# Fitting a nanobody to the helical face of an HPr domain

A helix that mixes charged, polar and greasy side chains poses an awkward problem: a binder must cover the nonpolar surface while giving partners to the polar groups it shields from water. The target here, an HPr domain-containing protein from Oscillospiraceae, offers such a site, and the binder is a nanobody.

Target sequence: MIQKTFTLHSQYGFHLRPAQVMVETMTPFASDIHIQTGNDSEADAKSLLGLMSLGLADRQSVQVEISGSDEAEAMSAMEQLFQTNFGE

Starting nanobody: QVQLQESGGGLVQAGGSLRLSCAASGFTSNRGLMGWYRQAPGKEREFVAWINSIGIQKYADSVKGRFTISRDNAKNTVYLQMNSLKPEDTAVYYCARKVFQDFGSPIYWGQGTQVTVSS

In silico complex, binder last:
């Protein structure tokens, strides 16, 4: 199990397009991938509906927890998502 | 009607290279995963590579460092550059696309292209 905190840099927050990009990126991994916020909200990174329910805002801190056989590769992909701002 | 059409397969000697292409038509967007699977005779279909809509890639361990997936969103086409080919790479290679939508995440398959690597 590995954990890392990211900061979202999106003028309009985490809307449908970034959520779709996260789901398409994370679905191929066998690991369990959970995203948590400071408001006791959490979502499965492979669930589009769950991600849309988080209501993430610009510059909000996001805690990511990954557990599984490919957790290191999954975290590397997650890092790329935040580094590239989900291609936005 | 949506279609995935592979091309570029063939016969090549060990150590050689091939470039596979998969053209997608009939899709309404460039969203989703595109990738490659392969199936050798008597074996199950296995993962080779995926690329998402923003260029993030994943490879099977058996092809890392030898194969490169790339994507041209303007042409709605995905490529697989296969270098340093081995006889063990002999298989039918299938293009795949998974689209993520509000009410489903269907996966689409091409018909496959044969790659044969001789020693």
């Amino acid at each position: 199990m590995i954990q890392k905190t990211f900061t979202l840099h999106s003028q309009y927050g985490f809307h449908l397009r970034p959520a779709q990009v996260m789901v398409e990126t994370m679905t191929p991994f066998a690991s369990d991938i959970h995203i948590q916020t400071g408001n006791d909200s959490e979502a499965d990174a492979k669930s589009l509906l769950g991600l849309m329910s988080l209501g993430l805002a610009d510059r909000q801190s996001v805690q990511v927890e990954i557990s599984g056989s490919d957790e290191a590769e999954a975290m590397s992909a997650m890092e790329q998502l935040f580094q590239t701002n989900f291609g936005e | 009607q949506v279609q995935l059409q592979e091309s570029g397969g063939g016969l090549v000697q060990a150590g050689g290279s091939l470039r596979l292409s998969c053209a997608a038509s009939g899709f309404t967007s460039n969203r989703g995963l595109m990738g490659w699977y392969r199936q050798a005779p008597g074996k199950e279909r296995e993962f080779v590579a995926w690329i998402n809509s923003i260029g993030i890639q994943k490879y099977a361990d058996s092809v890392k460092g030898r194969f490169t997936i790339s994507r041209d969103n303007a042409k709605n086409t995905v490529y697989l550059q296969m270098n340093s080919l081995k006889p063990e790479d002999t298989a039918v290679y299938y293009c795949a696309r998974k689209v993520f939508q509000d009410f489903g995440s269907p996966i689409y398959w091409g018909q496959g292209t044969q790659v044969t690597v001789s020693s």

Residues are numbered sequentially along each chain, without an antibody numbering scheme. All structures and changes in binding come from computation, not measurement. Each step modifies the working design, the best variant up to that point.

## The binding loops along the target helix

The first step puts phenylalanine in place of both Arg31 and Gly32 in the binder's CDR1. Arg31 lies against target Gln20 and hydrogen-bonds to it, while the Gly32 backbone bonds to target Glu24. If this pair is introduced, binding is predicted to improve greatly. Phe31 covers target Gln20, Val23, Glu24 and Leu48, Phe32 keeps the backbone bond, and binder Asn30 gains a backbone bond to target Arg17. The broader coverage may explain the gain, though neither replacement is isolated. Both are carried forward.

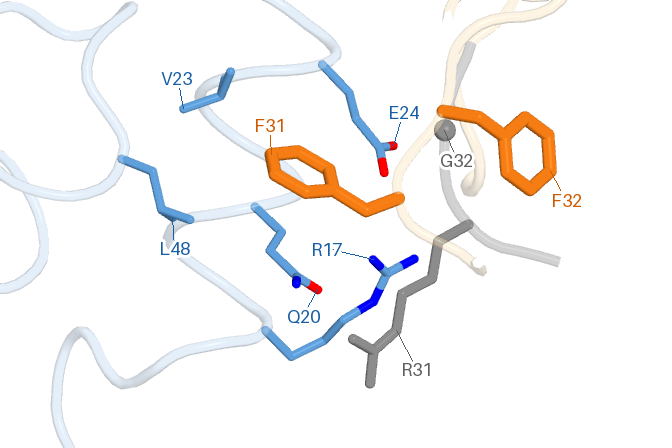
Phenylalanine in place of Arg31 and Gly32, near target Arg17, Gln20, Val23, Glu24 and Leu48, with old side chains gray, new ones orange and target residues blue. In every panel, a dashed line is a polar contact in that particular model; a bond that most other predictions lack is treated as absent in the text.

In CDR2, valine goes in place of Ile54, which touches target Val21, Phe86 and Gly87, and methionine in place of Lys58, which meets target Pro28 and Phe29. Set against the working design, this variant's predicted affinity comes out behind. Contact with target Phe86 and Pro28 disappears, as does the salt bridge from binder Lys64 to target Glu73. Any of these losses could contribute.

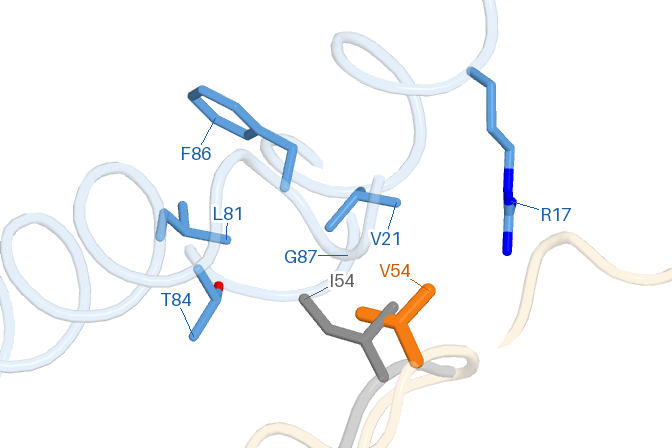
Valine in place of Ile54, near target Val21, Phe86 and Gly87.

Isoleucine in place of binder Phe31 removes the ring spanning target Gln20, Val23, Glu24 and Leu48. It is predicted to be strongly detrimental. Only the Gln20 contact remains, and binder Asn30 and Ser53 lose their hydrogen bonds to target Arg17. The shorter, branched side chain apparently cannot span the patch.

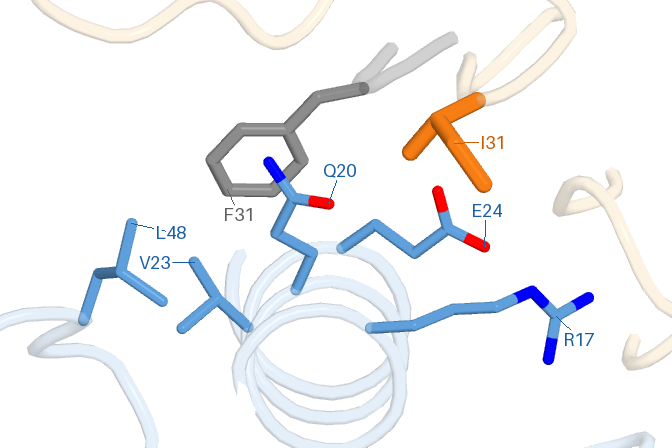
Isoleucine in place of Phe31, near target Gln20, Val23, Glu24 and Leu48.

Gln101, in CDR3, has no lasting contact with the target. Should the binder carry threonine in its place, affinity is expected to hold about steady. Threonine also stays clear of the target. Binder Asp61 no longer sits near the like charge of target Glu73, without evident benefit, and the working design keeps Gln101.

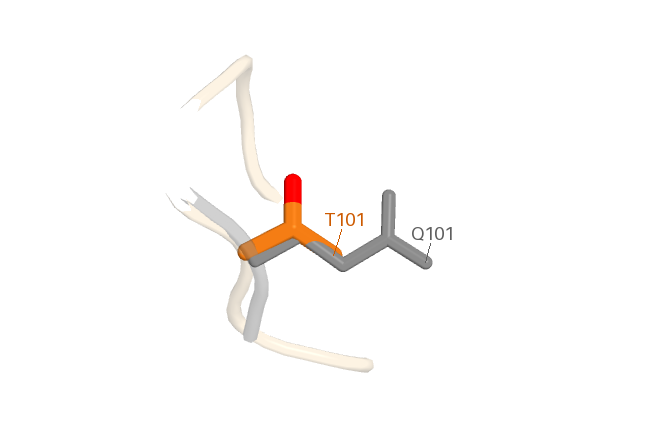
Threonine in place of Gln101, with no target residue close enough to draw.

Binder Asn52 rests against target Glu24 and hydrogen-bonds to target Thr25. Incorporating serine in its place sharply reduces predicted affinity. Serine touches both residues but misses the bond. In the binder, Phe31 also leaves target Val23 and Leu48, and Asn30 releases target Arg17. New salt bridges from binder Lys58 to target Asp70 and Glu73 apparently cannot compensate in this background.

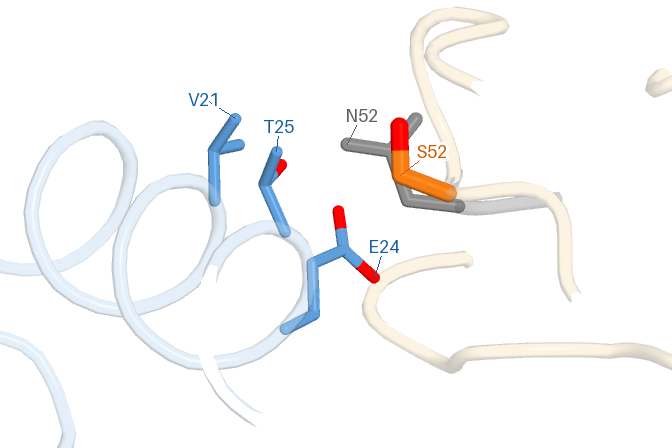
Serine in place of Asn52, near target Val21, Glu24 and Thr25.

Asp102, in CDR3, makes no consistent target contact. If leucine is introduced in its place, binding is predicted to weaken. Leucine reaches target Leu49 and binder Lys98 meets target Thr27, but binder Asn30 loses its bond to target Arg17. Extra contact at the rim may come at the expense of CDR1's fit.

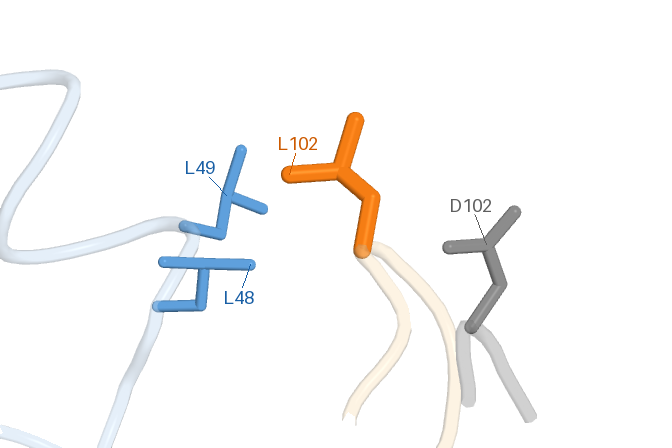
Leucine in place of Asp102, near target Leu48 and Leu49.

## CDR1 and CDR2 around target Glu24

Next come leucine in place of binder Phe31, over the target's Val23 and Leu48 patch, and glycine in place of Phe32, whose backbone bonds to target Glu24. The variant's computed affinity falls short of the working design's. Leu31 finds no stable contact, Gly32 only grazes Glu24, and binder Asn30 lets go of target Arg17, suggesting that CDR1 has loosened.

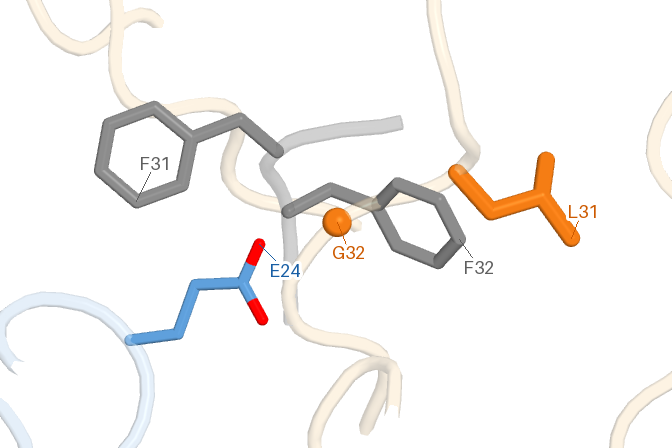
Leucine and glycine in place of Phe31 and Phe32, near target Glu24, with the old binder laid onto the new pose.

Binder Asn52 hydrogen-bonds to target Thr25, and its neighbour Ser53 to target Arg17 and Glu24. Tyrosine in place of Asn52 with glutamine in place of Ser53 is predicted to be highly detrimental. No reliable binding arrangement emerges, so crowding by the larger side chains is only a plausible guess.

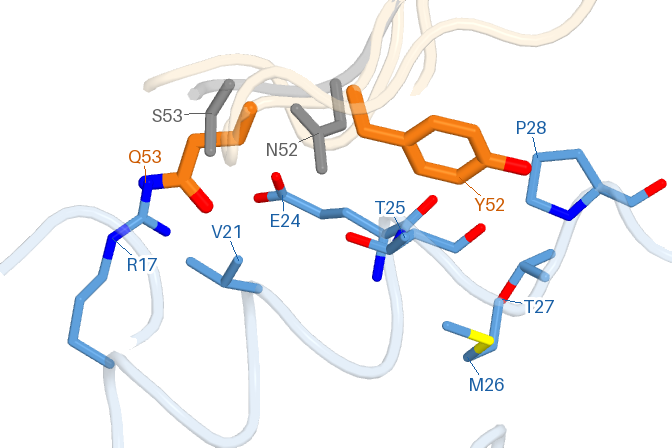
Tyrosine and glutamine in place of Asn52 and Ser53, laid onto the earlier design's pose near target Arg17, Glu24 and Thr25.

Binder Ile54 touches target Val21, Phe86 and Gly87, while binder Ile56 bridges target Thr25 and Leu81. Should the binder carry tyrosine in place of Ile54 and leucine in place of Ile56, its predicted affinity falls steeply. Tyrosine hydrogen-bonds to target Thr84, but the Phe86 and Leu81 contacts vanish. The polar gain probably cannot repay the lost hydrophobic fit.

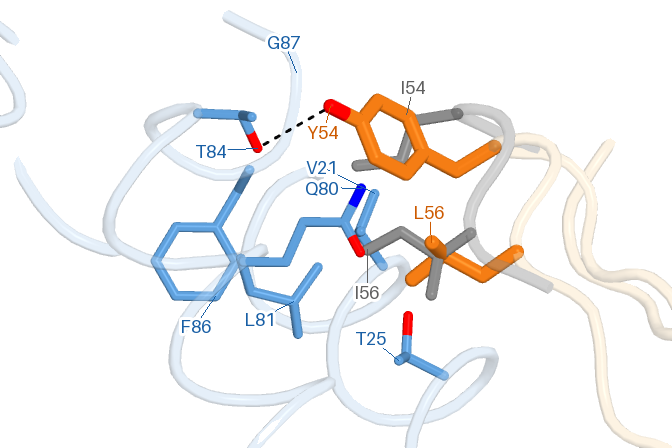
Tyrosine and leucine in place of Ile54 and Ile56, near target Val21, Thr25, Leu81, Thr84 and Phe86.

Serine in place of binder Phe31 takes the ring off target Gln20, Val23, Glu24 and Leu48. Incorporating it reduces modelled affinity. Serine still touches Gln20 and forms a hydrogen bond to Glu24, and the binder's bonds to target Arg17 survive. That may be why it costs less than isoleucine.

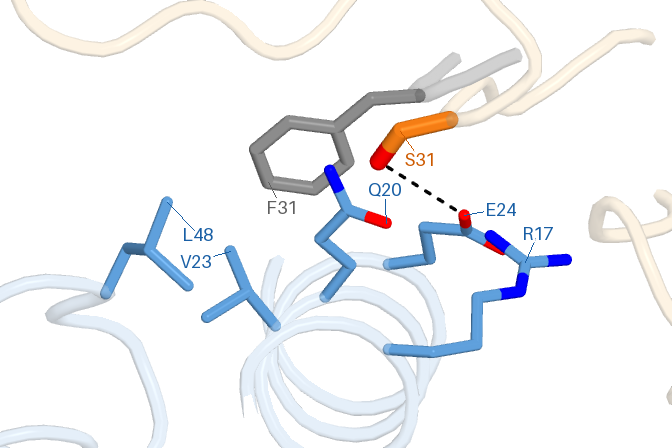
Serine in place of Phe31, near target Gln20, Val23, Glu24 and Leu48.

Binder Leu33 leans on target Glu24 and Pro28, and binder Ser53 bonds to target Arg17 and Glu24. If valine is introduced in place of Leu33 and glutamate in place of Ser53, binding is expected to weaken greatly. Valine hardly reaches its neighbours. Glutamate forms a salt bridge with Arg17 but also sits beside the negative Glu24, and the backbone bonds from binder Asn30 and Phe32 disappear. Repulsion and poorer packing likely outweigh the gains, which include new polar contacts from binder Lys58.

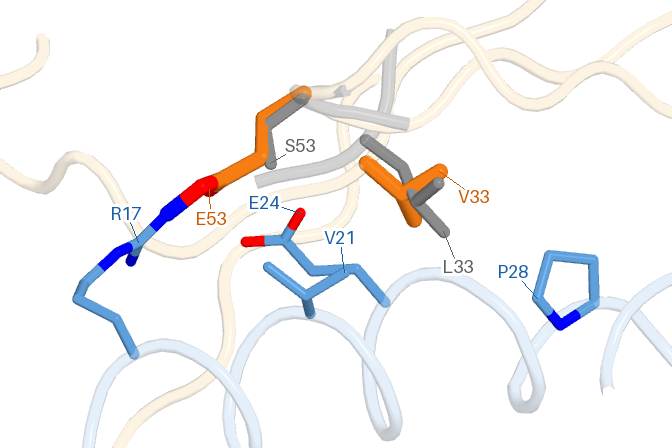
Glutamate and valine in place of Ser53 and Leu33, near target Arg17, Glu24 and Pro28.

Histidine now goes in place of binder Asn52, the partner of target Thr25, and leucine in place of binder Ile56, which touches target Thr25 and Leu81. Against the working design, predicted affinity comes out far behind. The complex is too uncertain for its contacts to be read, although a ring at position 52 may again be too bulky.

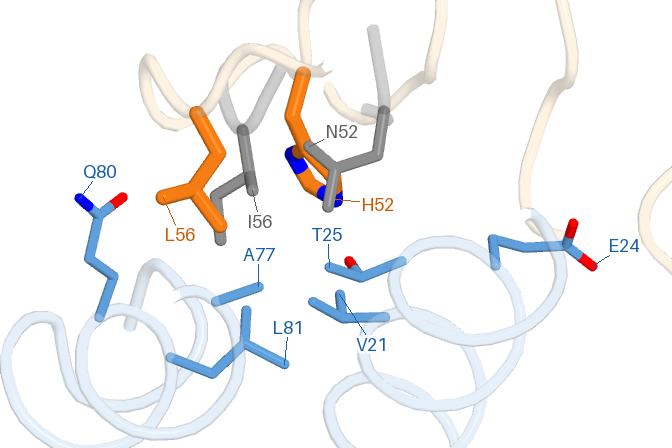
Histidine and leucine in place of Asn52 and Ile56, near target Glu24, Thr25 and Leu81.

## CDR2 and the surroundings of target Thr25

Binder Gln57 lies between contacting residues but has no steady target partner itself. Proline in its place is predicted to be beneficial. Proline likewise stays off the target, and binder Leu33 gains contact with target Thr27. The contacts explain little, though proline's restricted backbone might steady CDR2. Pro57 joins the working design.

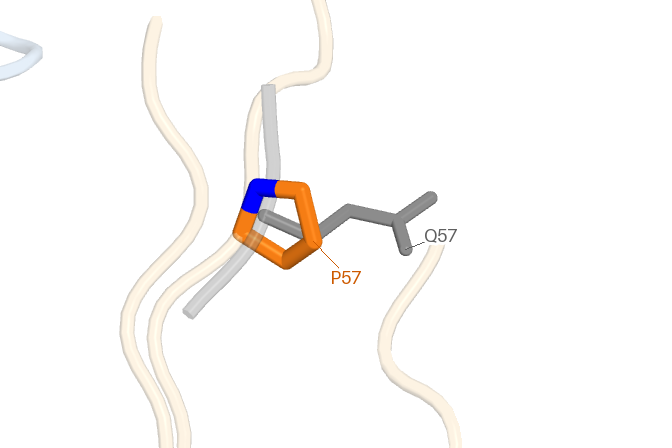
Proline in place of Gln57, with no target residue close enough to draw.

This step combines serine in place of binder Asn52, which contacts target Glu24 and Thr25, with threonine in place of the noncontacting Gln101. Should the binder carry both, its affinity is expected to rise. Serine now keeps the hydrogen bond to Thr25, and binder Ile56 reaches target Ala77, while Thr101 remains clear. Pro57 or Thr101 may let serine settle differently than before, a reminder that a replacement's effect depends on its background. Both replacements are carried forward.

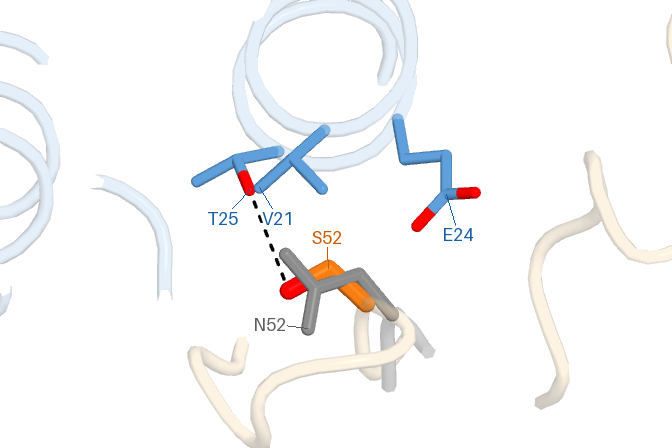
Serine in place of Asn52, beside target Val21, Glu24 and Thr25.

The backbone of binder Phe32 bonds to target Glu24, and binder Ser52 bonds to target Thr25. Incorporating glycine in place of Phe32 and proline in place of Ser52 lowers computed affinity. Glycine keeps its backbone bond, but proline, lacking a hydroxyl, makes none to Thr25. Binder Phe31 shifts from target Val23 and Glu24 toward Arg17, and binder Asn30 loses its bond. Either replacement could be responsible.

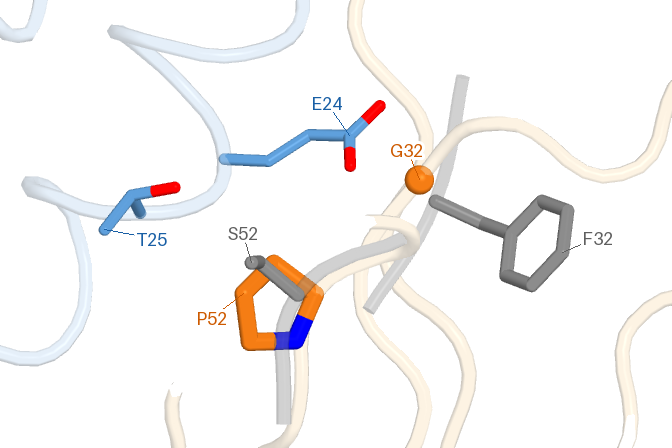
Proline and glycine in place of Ser52 and Phe32, near target Glu24 and Thr25.

## The aromatic residues of CDR1 and CDR3

Binder Phe31 still spans target Gln20, Val23, Glu24 and Leu48. If leucine alone is introduced in its place, predicted binding weakens sharply. Leucine touches only Gln20, and binder Asn30 and Ser53 lose their bonds to target Arg17. Hydrophobicity alone seems no substitute for the ring's flat shape and reach.

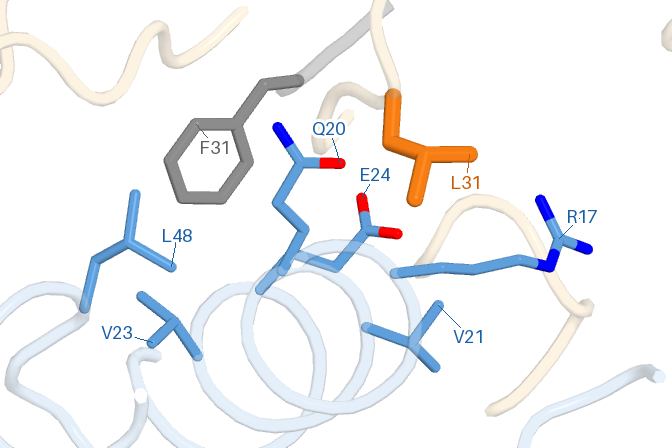
Leucine in place of Phe31, near target Arg17, Gln20, Val23 and Leu48.

Isoleucine in place of binder Phe31, over that same patch, returns in the current background. Its modelled affinity comes out far behind the working design's. Isoleucine touches target Arg17 and Gln20, but the hydrogen bonds to Arg17 break, as does that from binder Ser52 to target Thr25. A poor fit here appears to spread into CDR2.

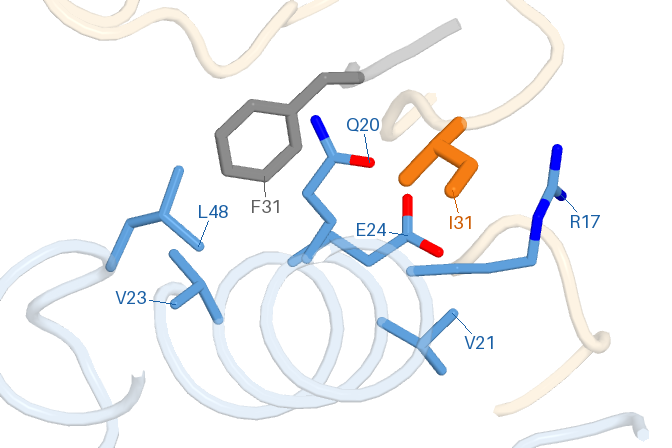
Isoleucine in place of Phe31, near target Arg17, Gln20, Val23 and Leu48.

Binder Phe100 lies across target Val23, Glu24 and Thr27. Tyrosine in its place is predicted to be strongly detrimental. It hydrogen-bonds to the backbone of target Lys46 and touches target Val23 and Leu48, leaving Glu24 and Thr27. Binder Phe31 also slips off Val23 and Glu24, and binder Asn30 releases target Arg17. Satisfying the added hydroxyl seems to displace both rings.

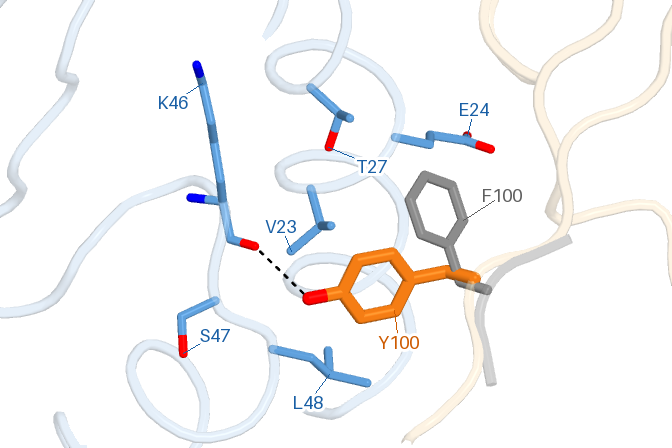
Tyrosine in place of Phe100, near target Val23, Glu24, Thr27, Lys46 and Leu48.

Binder Phe32 and Ser52 hydrogen-bond to target Glu24 and Thr25, respectively. Should the binder carry tyrosine in place of Phe32 and leucine in place of Ser52, its expected affinity falls greatly. The binder cannot be placed with confidence. Excess bulk at position 52 would fit the earlier variants, but tyrosine may contribute too.

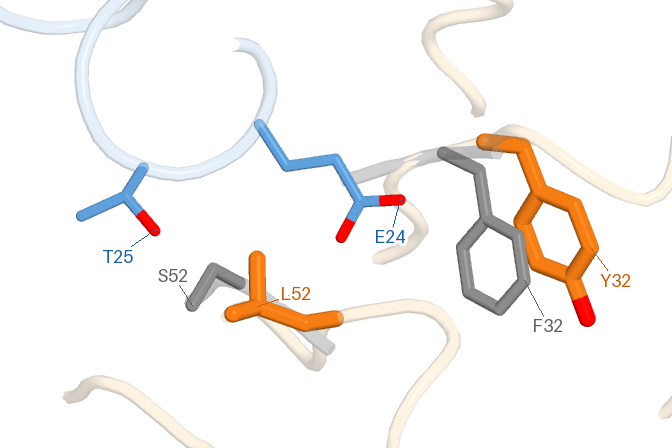
Leucine and tyrosine in place of Ser52 and Phe32, near target Glu24 and Thr25.

## The whole interface

The best design overall differs from the start by Phe31, Phe32, Ser52, Pro57 and Thr101. Its interface is confidently modelled, and its predicted binding is far better than the start's.

Final nanobody: QVQLQESGGGLVQAGGSLRLSCAASGFTSNFFLMGWYRQAPGKEREFVAWISSIGIPKYADSVKGRFTISRDNAKNTVYLQMNSLKPEDTAVYYCARKVFTDFGSPIYWGQGTQVTVSS

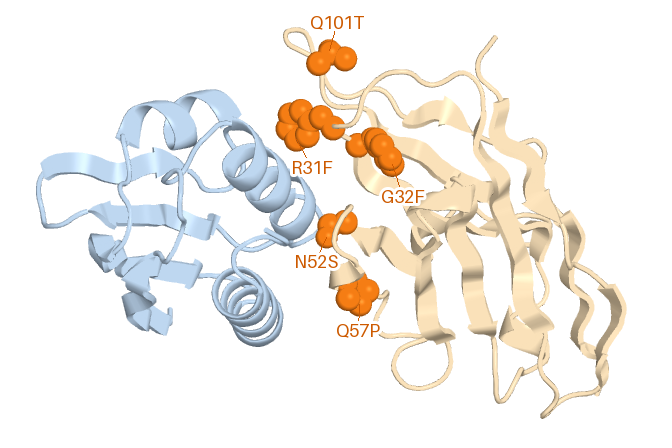
The final complex, with the target pale blue, the binder pale orange and side chains that differ from the start as orange spheres.

The predictions favor phenylalanines at binder positions 31 and 100, covering the target helix around Val23 and Glu24. They also favor preserving the hydrogen bonds that Ser53 and the CDR1 backbone make to target Arg17 and Glu24. Position 52 suits a small polar residue that bonds to target Thr25, with serine succeeding only alongside Pro57 and Thr101. Proline at 57 helps without touching the target. Binder Leu33, Ile54, Ile56 and Lys58 supply the surrounding contact and, like Phe32, appear worth keeping, though each is tested only in pairs.

The predictions argue against aliphatic or small residues at binder position 31, tyrosine at 100 and leucine at 102. Less directly, they disfavor bulk at 52 or 53 and a negative charge beside target Glu24. On this site, a new salt bridge or rim contact is not expected to pay if it unseats the central rings and hydrogen bonds.